Side-chain changes in a minibinder against a Vibrio HEPN domain protein

The binder covers a mostly helical surface of a HEPN domain-containing protein from Vibrio. This surface is rich in arginine, includes exposed tyrosine and isoleucine side chains, and is bordered by polar loops.

Target sequence: MTMQNHWLKKAAFLLHQASEHLFACTLLTCTNYLPKSHNIEKLGKLCVQVDAEFATIFPLDNKFHRRCFRRLQRAYIEARYSEHYEITVEELTYLEGEVQKLKGLVEQVCLGRGQS

Starting binder, 93 residues: MQVIALDLKKDGRVDVRYYRDLDLIFEEIVEDMSDAISEAKEILRKLGISASNIEIMIVDDEFDDVGYFDGSIEEYIEERGKLPSAVYIFIIQ

Structure prediction before any mutation:
């Protein structure tokens, strides 16, 4: 186990937590309901029901996008508890970009409700 | 965070591990997945944890884009025709 690999797994976990919190913020603000789940696919699908633009975040339209999202989704548990969890700098860089897009969308949607 | 991990070994036995945070509290290798599920249920029973306070994550590594299977372990076996390579059961607050 290398120090770079450990750092990559920690980064993946932190990006998962950011995504989960951003989805949770949307659900609490817009619906007053947040299921007890750490599965960001489940939370993300609920956000799509709030605003269809959420479907553009973490797209599953090609193999690289699907691999990245699945590695993000699995980071909550497997980055800490599985010897076989892997993630690359390229995948993390892509995911950071998607988390930044998610942050912008959540701000837009949640602030829009505050303006109405 | 409390986690029960069920890891399927190449020989068909299952490594059952219970963690409290990052500390491995208990580990037992059992003969098959049925025994592993029973052991996980017994661990939860001893902790007083009801089914409504857990989330189960079934690793679905049949395909290139490994993710979670949406369903029960029994449904996984029926749909995939094999045992999951890992199952994580974690206690939600």
């Amino acid at each position: 186990m290398t120090m770079q690999n450990h750092w990559l797994k920690k980064a993946a976990f932190l990006l998962h937590q950011a995504s989960e919190h951003l989805f949770a913020c949307t659900l609490l603000t817009c619906t007053n309901y947040l299921p007890k789940s750490h599965n960001i696919e489940k939370l993300g699908k609920l956000c799509v029901q709030v605003d269809a633009e959420f479907a553009t975040i973490f797209p599953l339209d090609n193999k690289f996008h699907r691999r990245c999202f699945r590695r993000l989704q699995r980071a909550y548990i497997e980055a800490r508890y599985s010897e076989h969890y892997e993630i690359t700098v390229e995948e993390l860089t892509y995911l950071e970009g998607e988390v930044q897009k998610l942050k912008g969308l959540v701000e837009q949607v949640c602030l829009g409700r505050g303006q109405s | 965070m409390q986690v029960i991990a069920l890891d399927l070994k190449k020989d068909g036995r299952v490594d059952v591990r219970y963690y409290r945070d990052l500390d491995l509290i208990f580990e037992e290798i059992v003969e098959d997945m049925s025994d592993a599920i029973s052991e996980a249920k017994e661990i939860l029973r001893k902790l007083g944890i009801s089914a409504s306070n857990i989330e189960i994550m079934i690793v679905d590594d049949e395909f290139d884009d490994v993710g979670y299977f949406d369903g029960s372990i029994e449904e996984y076996i029926e749909e995939r025709g094999k045992l999951p390579s890992a199952v994580y059961i974690f206690i939600i607050q």

Every structure here is a computational estimate, as is every gain, loss or tie, and none is measured. Each step changes the template, meaning the best binder so far, and is compared with it.

1. Asp64→Leu. Predicted outcome: essentially no change in affinity. On strand 5, aspartate forms a salt bridge with target Lys63, whereas leucine lies against target Lys63 and Arg67. The binder also shifts, losing contacts with target Tyr81 and gaining others with target Arg74 and Asn39, so the effects may cancel. The template keeps Asp64.

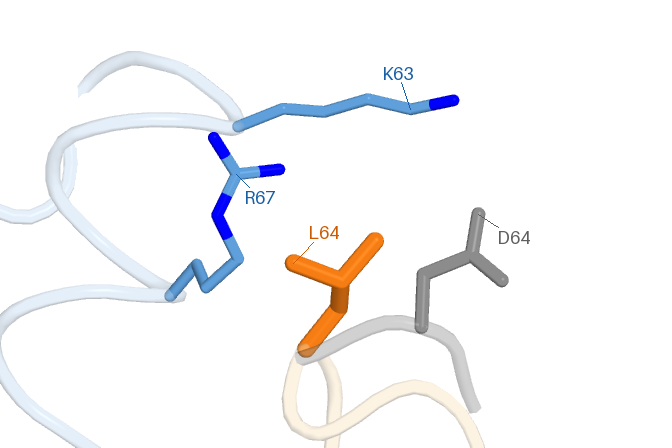
Asp64→Leu, with the old side chain in gray, the new in orange, and target Lys63 and Arg67 in blue. Only one of the repeated predictions is pictured each time, with dashes for its possible hydrogen bonds; the text follows the consensus of the predictions, so the two can differ.

2. The computed verdict on Ile92→Asn is roughly unchanged binding. This loop isoleucine rests on target Lys36, while asparagine only grazes target Lys36 and His38. The isoleucine contact therefore seems to contribute little. The template stays as it is.

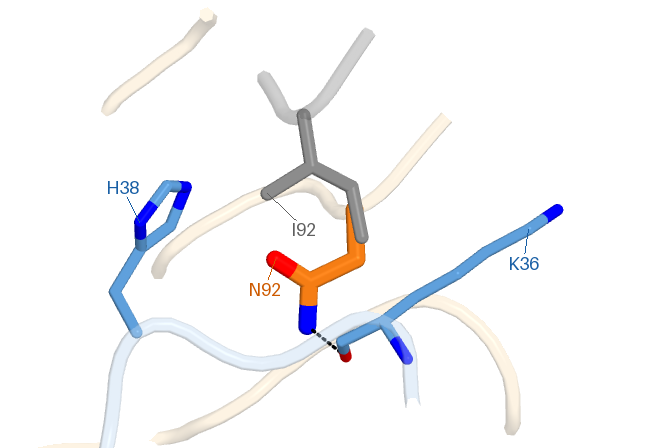
Ile92→Asn beside target Lys36 and His38.

3. Against the template, Val3→Tyr/Glu55→His is predicted to lose heavily on binding. Binder Val3, on strand 1, touches target Tyr81, and binder Glu55, on strand 4, hydrogen-bonds to target Ser37 and the His38 backbone. The variant cannot be placed reliably, so its contacts are unknown, and neither change can be blamed alone. Both are dropped.

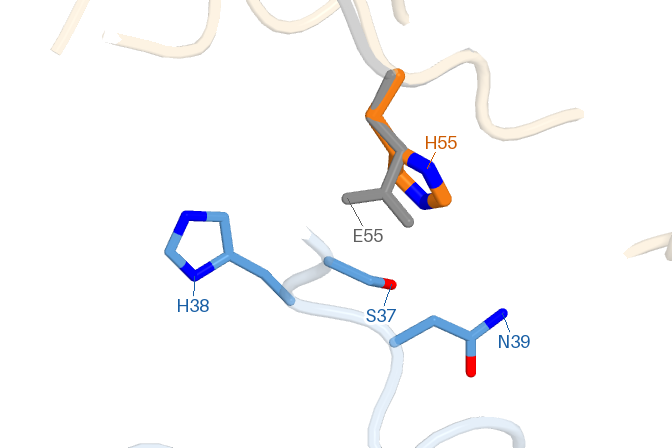
Glu55→His near target Ser37, His38 and Asn39, with the variant overlaid on the earlier design's pose.

4. Phe90→Ile. Predicted outcome: a gain of affinity. On strand 6, phenylalanine spans target His38, Tyr76 and Ile77, of which isoleucine retains Ile77. Binder Tyr88 gains a hydrogen bond to target Glu78, and binder Tyr68 exchanges target Arg74 for Asn39. The smaller side chain may let its neighbors settle more favorably. Ile90 enters the template.

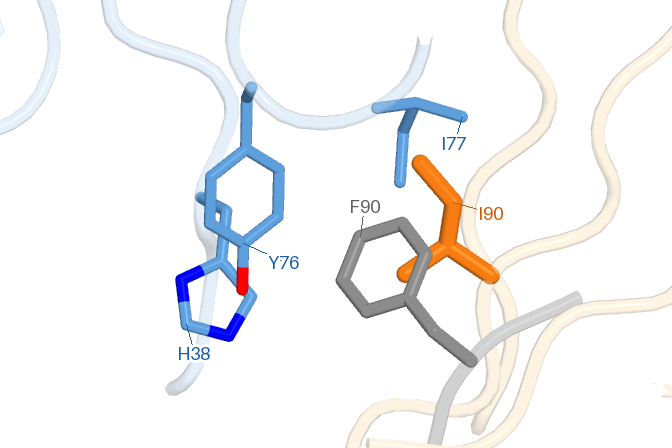
Phe90→Ile with target His38, Tyr76 and Ile77.

5. The modelled verdict on Tyr68→Lys is reduced binding. The strand 5 tyrosine lies against target Asn39 and Gln73, but lysine finds no lasting partner. A flexible, charged chain is probably a poor substitute for the ring's broad packing surface. Tyr68 stays.

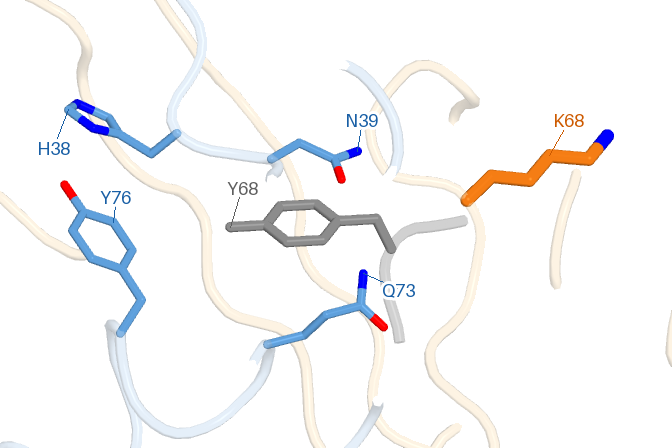
Tyr68→Lys among target His38, Asn39, Gln73 and Tyr76.

6. Against the template, Phe63→Glu is expected to win on binding. The loop phenylalanine leans on target Arg74, while glutamate makes no persistent contact, so direct contacts do not explain the gain. Removing an awkwardly placed ring, or adding negative charge near a basic surface, might help. Glu63 is carried forward.

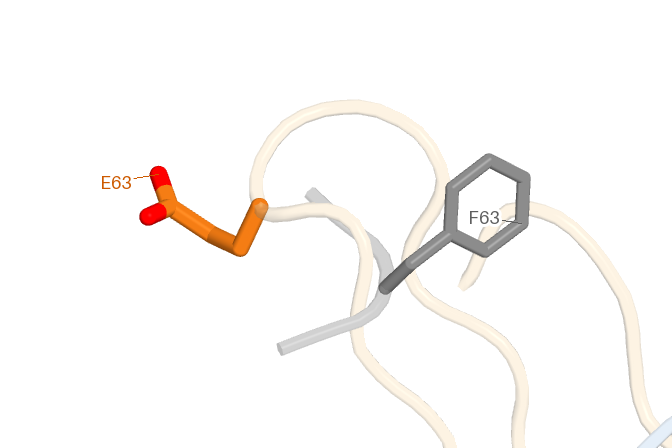
Phe63→Glu, with the old binder overlaid on the new pose.

7. Met1→Arg. Predicted outcome: a loss of affinity. The N-terminal methionine nestles among target Tyr76, Ile77, Arg80 and Tyr81. Arginine adds a hydrogen bond to the target Tyr76 backbone, but gives up target Ile77 and Tyr81 and brings positive charge close to target Arg80. Repulsion and poorer packing plausibly outweigh the new bond. Met1 stays.

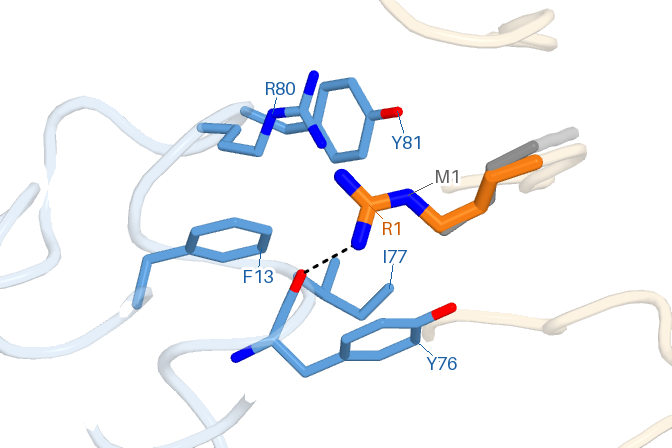
Met1→Arg with target Tyr76, Ile77, Arg80 and Tyr81.

8. The predicted verdict on Val59→Tyr is weaker binding. From strand 4, valine touches target Arg74, and tyrosine also reaches target Glu78 and His84. However, binder Asp61 loses its salt bridge to target Arg74, and binder Val66 leaves target Arg70 and Arg74. The added bulk appears to unsettle its neighbors, and Val59 is retained.

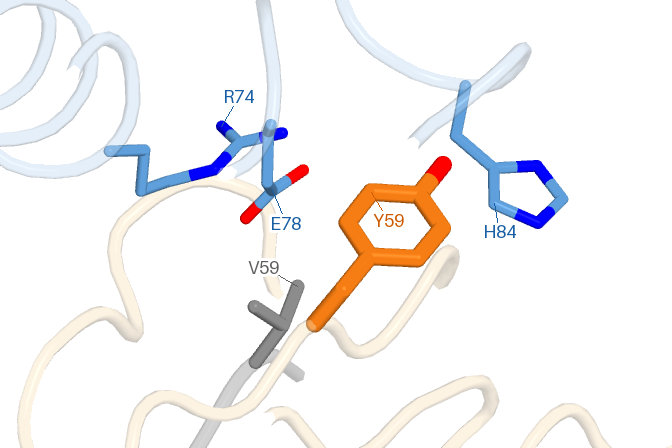
Val59→Tyr beside target Arg74, Glu78 and His84.

9. Against the template, Gln93→Tyr roughly ties on predicted binding. The C-terminal glutamine skims target Lys36, and tyrosine hydrogen-bonds to it through the binder backbone, an interaction that needs no ring. New contacts elsewhere, including a salt bridge from binder Asp64 to target Arg74, bring no evident benefit. Gln93 stays.

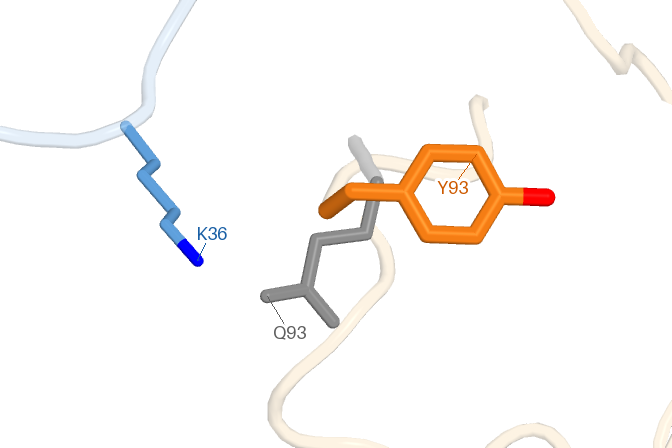
Gln93→Tyr next to target Lys36.

10. Glu55→Asp. Predicted outcome: a large loss of affinity. Aspartate keeps the charge but is one methylene shorter, and the hydrogen bonds to target Ser37 and the His38 backbone disappear. Binder Asp65 also loses its salt bridge to target Arg70, and binder Val66 loses packing. Charge alone seems insufficient without glutamate's reach. Glu55 stays.

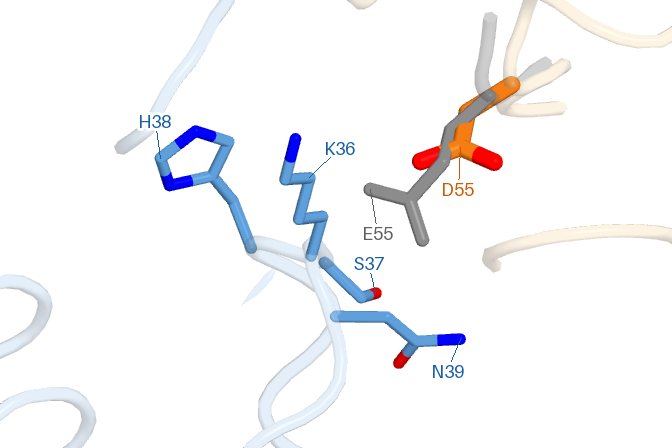
Glu55→Asp with target Lys36, Ser37, His38 and Asn39.

11. The computed verdict on Ala86→Arg/Ile92→Phe is improved binding. On strand 6, where alanine has no stable contact, arginine forms a salt bridge with target Glu78 and meets target His84, despite the nearby positive charge of target Arg74. Phenylalanine extends the loop's packing from target Lys36 to Ser37 and His38. Either change could drive the gain, and both enter the template.

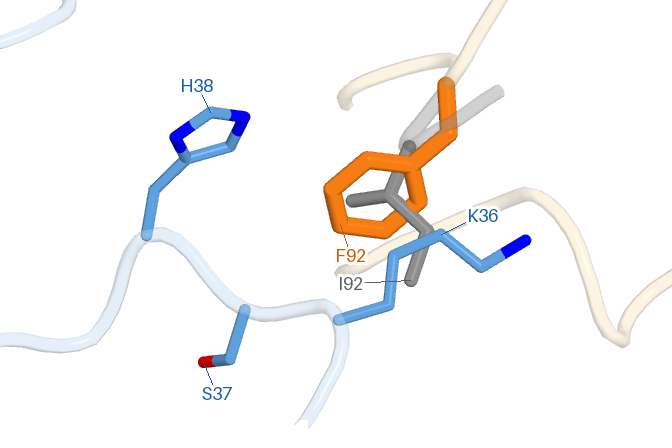
Ile92→Phe beside target Lys36, Ser37 and His38.

12. Against the template, Gly67→Glu is predicted to win on binding. Neither residue at this strand 5 position holds a contact with the target, so the cause is uncertain. Replacing flexible glycine may steady the strand, and an acid may attract the target's arginines from a distance. Glu67 is carried forward.

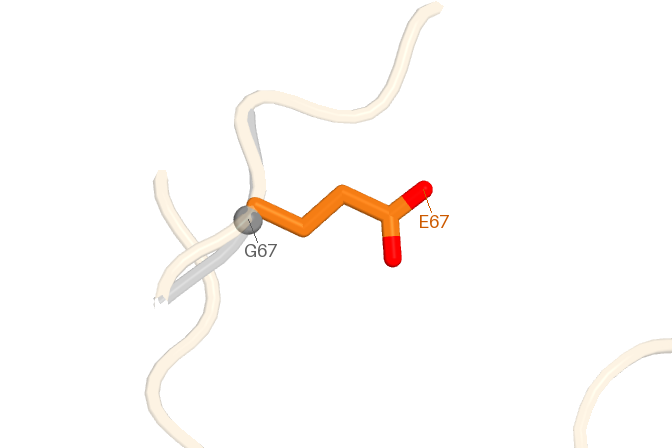
The binder at Gly67→Glu.

13. Val59→Glu/Tyr88→His. Predicted outcome: lower affinity. Glutamate adds a salt bridge to target Arg74 but approaches the like charge of target Glu78. On strand 6, histidine preserves tyrosine's packing against target Ile77 and Glu78 but lacks its hydrogen bond to the latter. Either drawback could be responsible, and neither change is kept.

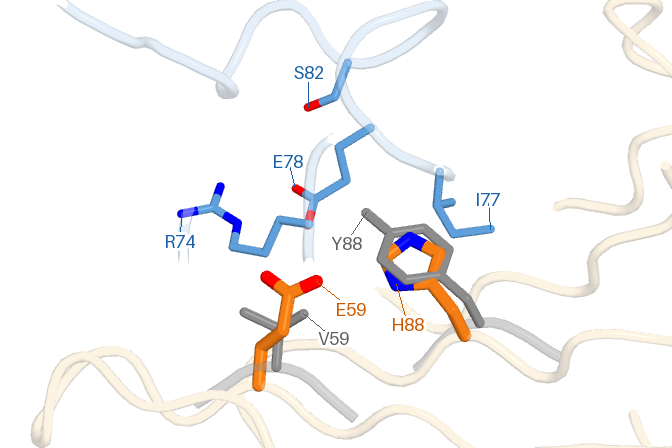
Val59→Glu/Tyr88→His with target Arg74, Ile77, Glu78 and Ser82.

14. The modelled verdict on Glu63→Ala is about the same binding. In the current template, glutamate has a backbone hydrogen bond to target Arg66, whereas alanine makes no lasting contact. The tie suggests that step 6 owes more to removing phenylalanine than to adding charge. Glu63 remains.

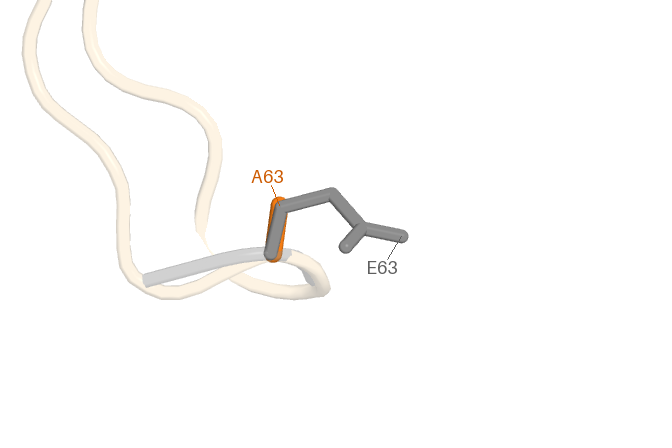
The binder at Glu63→Ala.

15. Against the template, Val66→Lys is expected to lose by a wide margin on binding. This strand 5 valine fits against target Arg70, Gln73 and Arg74, while lysine offers only a backbone hydrogen bond to target Arg70. Arginine's hydrocarbon stem can support nonpolar packing, which probably makes this a good site for valine and a poor one for another cation. Val66 stays.

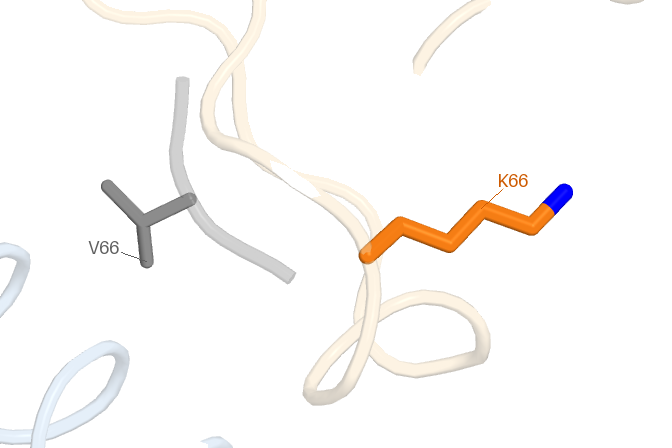
Val66→Lys, with the old binder overlaid on the new pose.

16. Tyr88→Leu. Predicted outcome: a loss of affinity. Leucine still touches target Ile77 and Glu78, but has no hydroxyl to bond with the carboxylate. Backbone hydrogen bonds to target Arg66 also vanish elsewhere. Nonpolar contact alone appears insufficient here, and Tyr88 is retained.

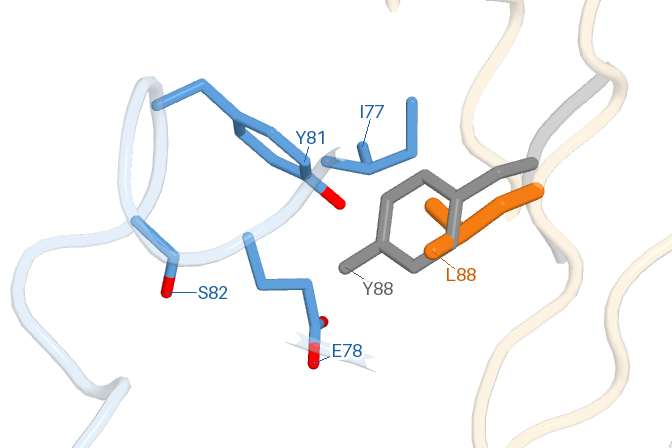
Tyr88→Leu among target Ile77, Glu78, Tyr81 and Ser82.

17. The predicted verdict on Tyr88→Lys is greatly reduced binding. Lysine keeps contact with target Ile77 and Glu78, replacing the hydrogen bond with a salt bridge. Meanwhile, binder Met1 loses packing and binder Asp7 loses its hydrogen bond to target His84. The ion pair may not repay the loss of the ring and the cost of stripping water from the charges. Tyr88 stays.

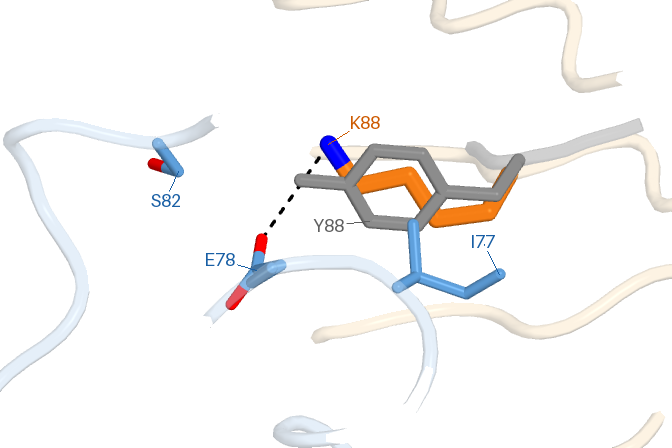
Tyr88→Lys with target Ile77, Glu78 and Ser82.

18. Against the template, Tyr68→Thr loses on computed binding. Threonine touches target Asn39, as tyrosine does, and even adds a hydrogen bond to it, so the contacts leave the loss unexplained. Together with step 5, it suggests that the ring's size or shape matters. Tyr68 remains.

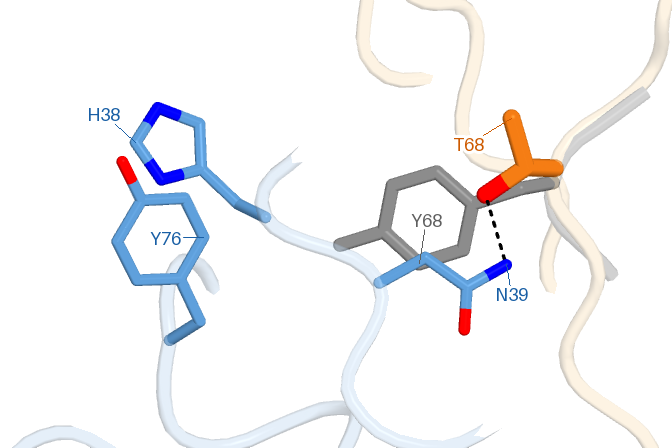
Tyr68→Thr near target His38, Asn39 and Tyr76.

The best design overall carries Phe63→Glu/Gly67→Glu/Ala86→Arg/Phe90→Ile/Ile92→Phe. It has a confidently modelled interface and is predicted to bind far better than the start.

Final sequence: MQVIALDLKKDGRVDVRYYRDLDLIFEEIVEDMSDAISEAKEILRKLGISASNIEIMIVDDEEDDVEYFDGSIEEYIEERGKLPSRVYIIIFQ

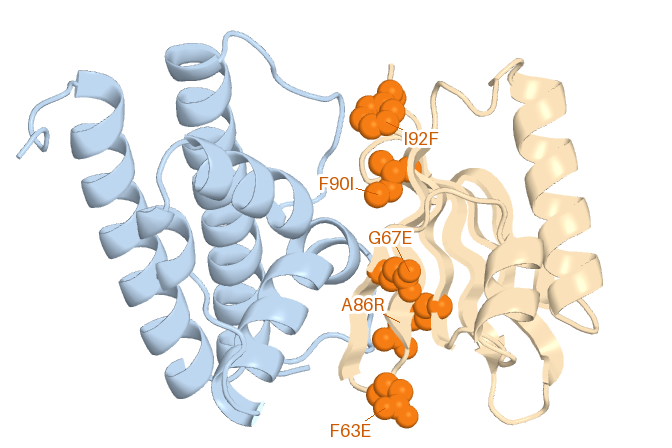
The final complex, with the target pale blue, the binder pale orange, and side chains that differ from the start as orange spheres.

For this target, the predictions favor nonpolar packing around target Tyr76 and Ile77, with methionine at binder position 1 and isoleucine rather than phenylalanine at 90. They favor compact valines at binder positions 59 and 66 against the target's arginine-rich helix, and tyrosine at 68 beside target Asn39. The key polar contacts appear to need specific side chains: binder Glu55 to reach target Ser37 and His38, and binder Tyr88 to combine a ring with a hydrogen bond to target Glu78. Binder Arg86 and Phe92 are favored as a pair, glutamate is preferred to glycine at 67, and either glutamate or alanine serves at 63.

The predictions disfavor positive charge at binder positions 1, 66, 68 and 88, a shorter acid at 55, tyrosine at 59 and phenylalanine at 63. They also argue against giving up a well-packed side chain merely to add a hydrogen bond or salt bridge.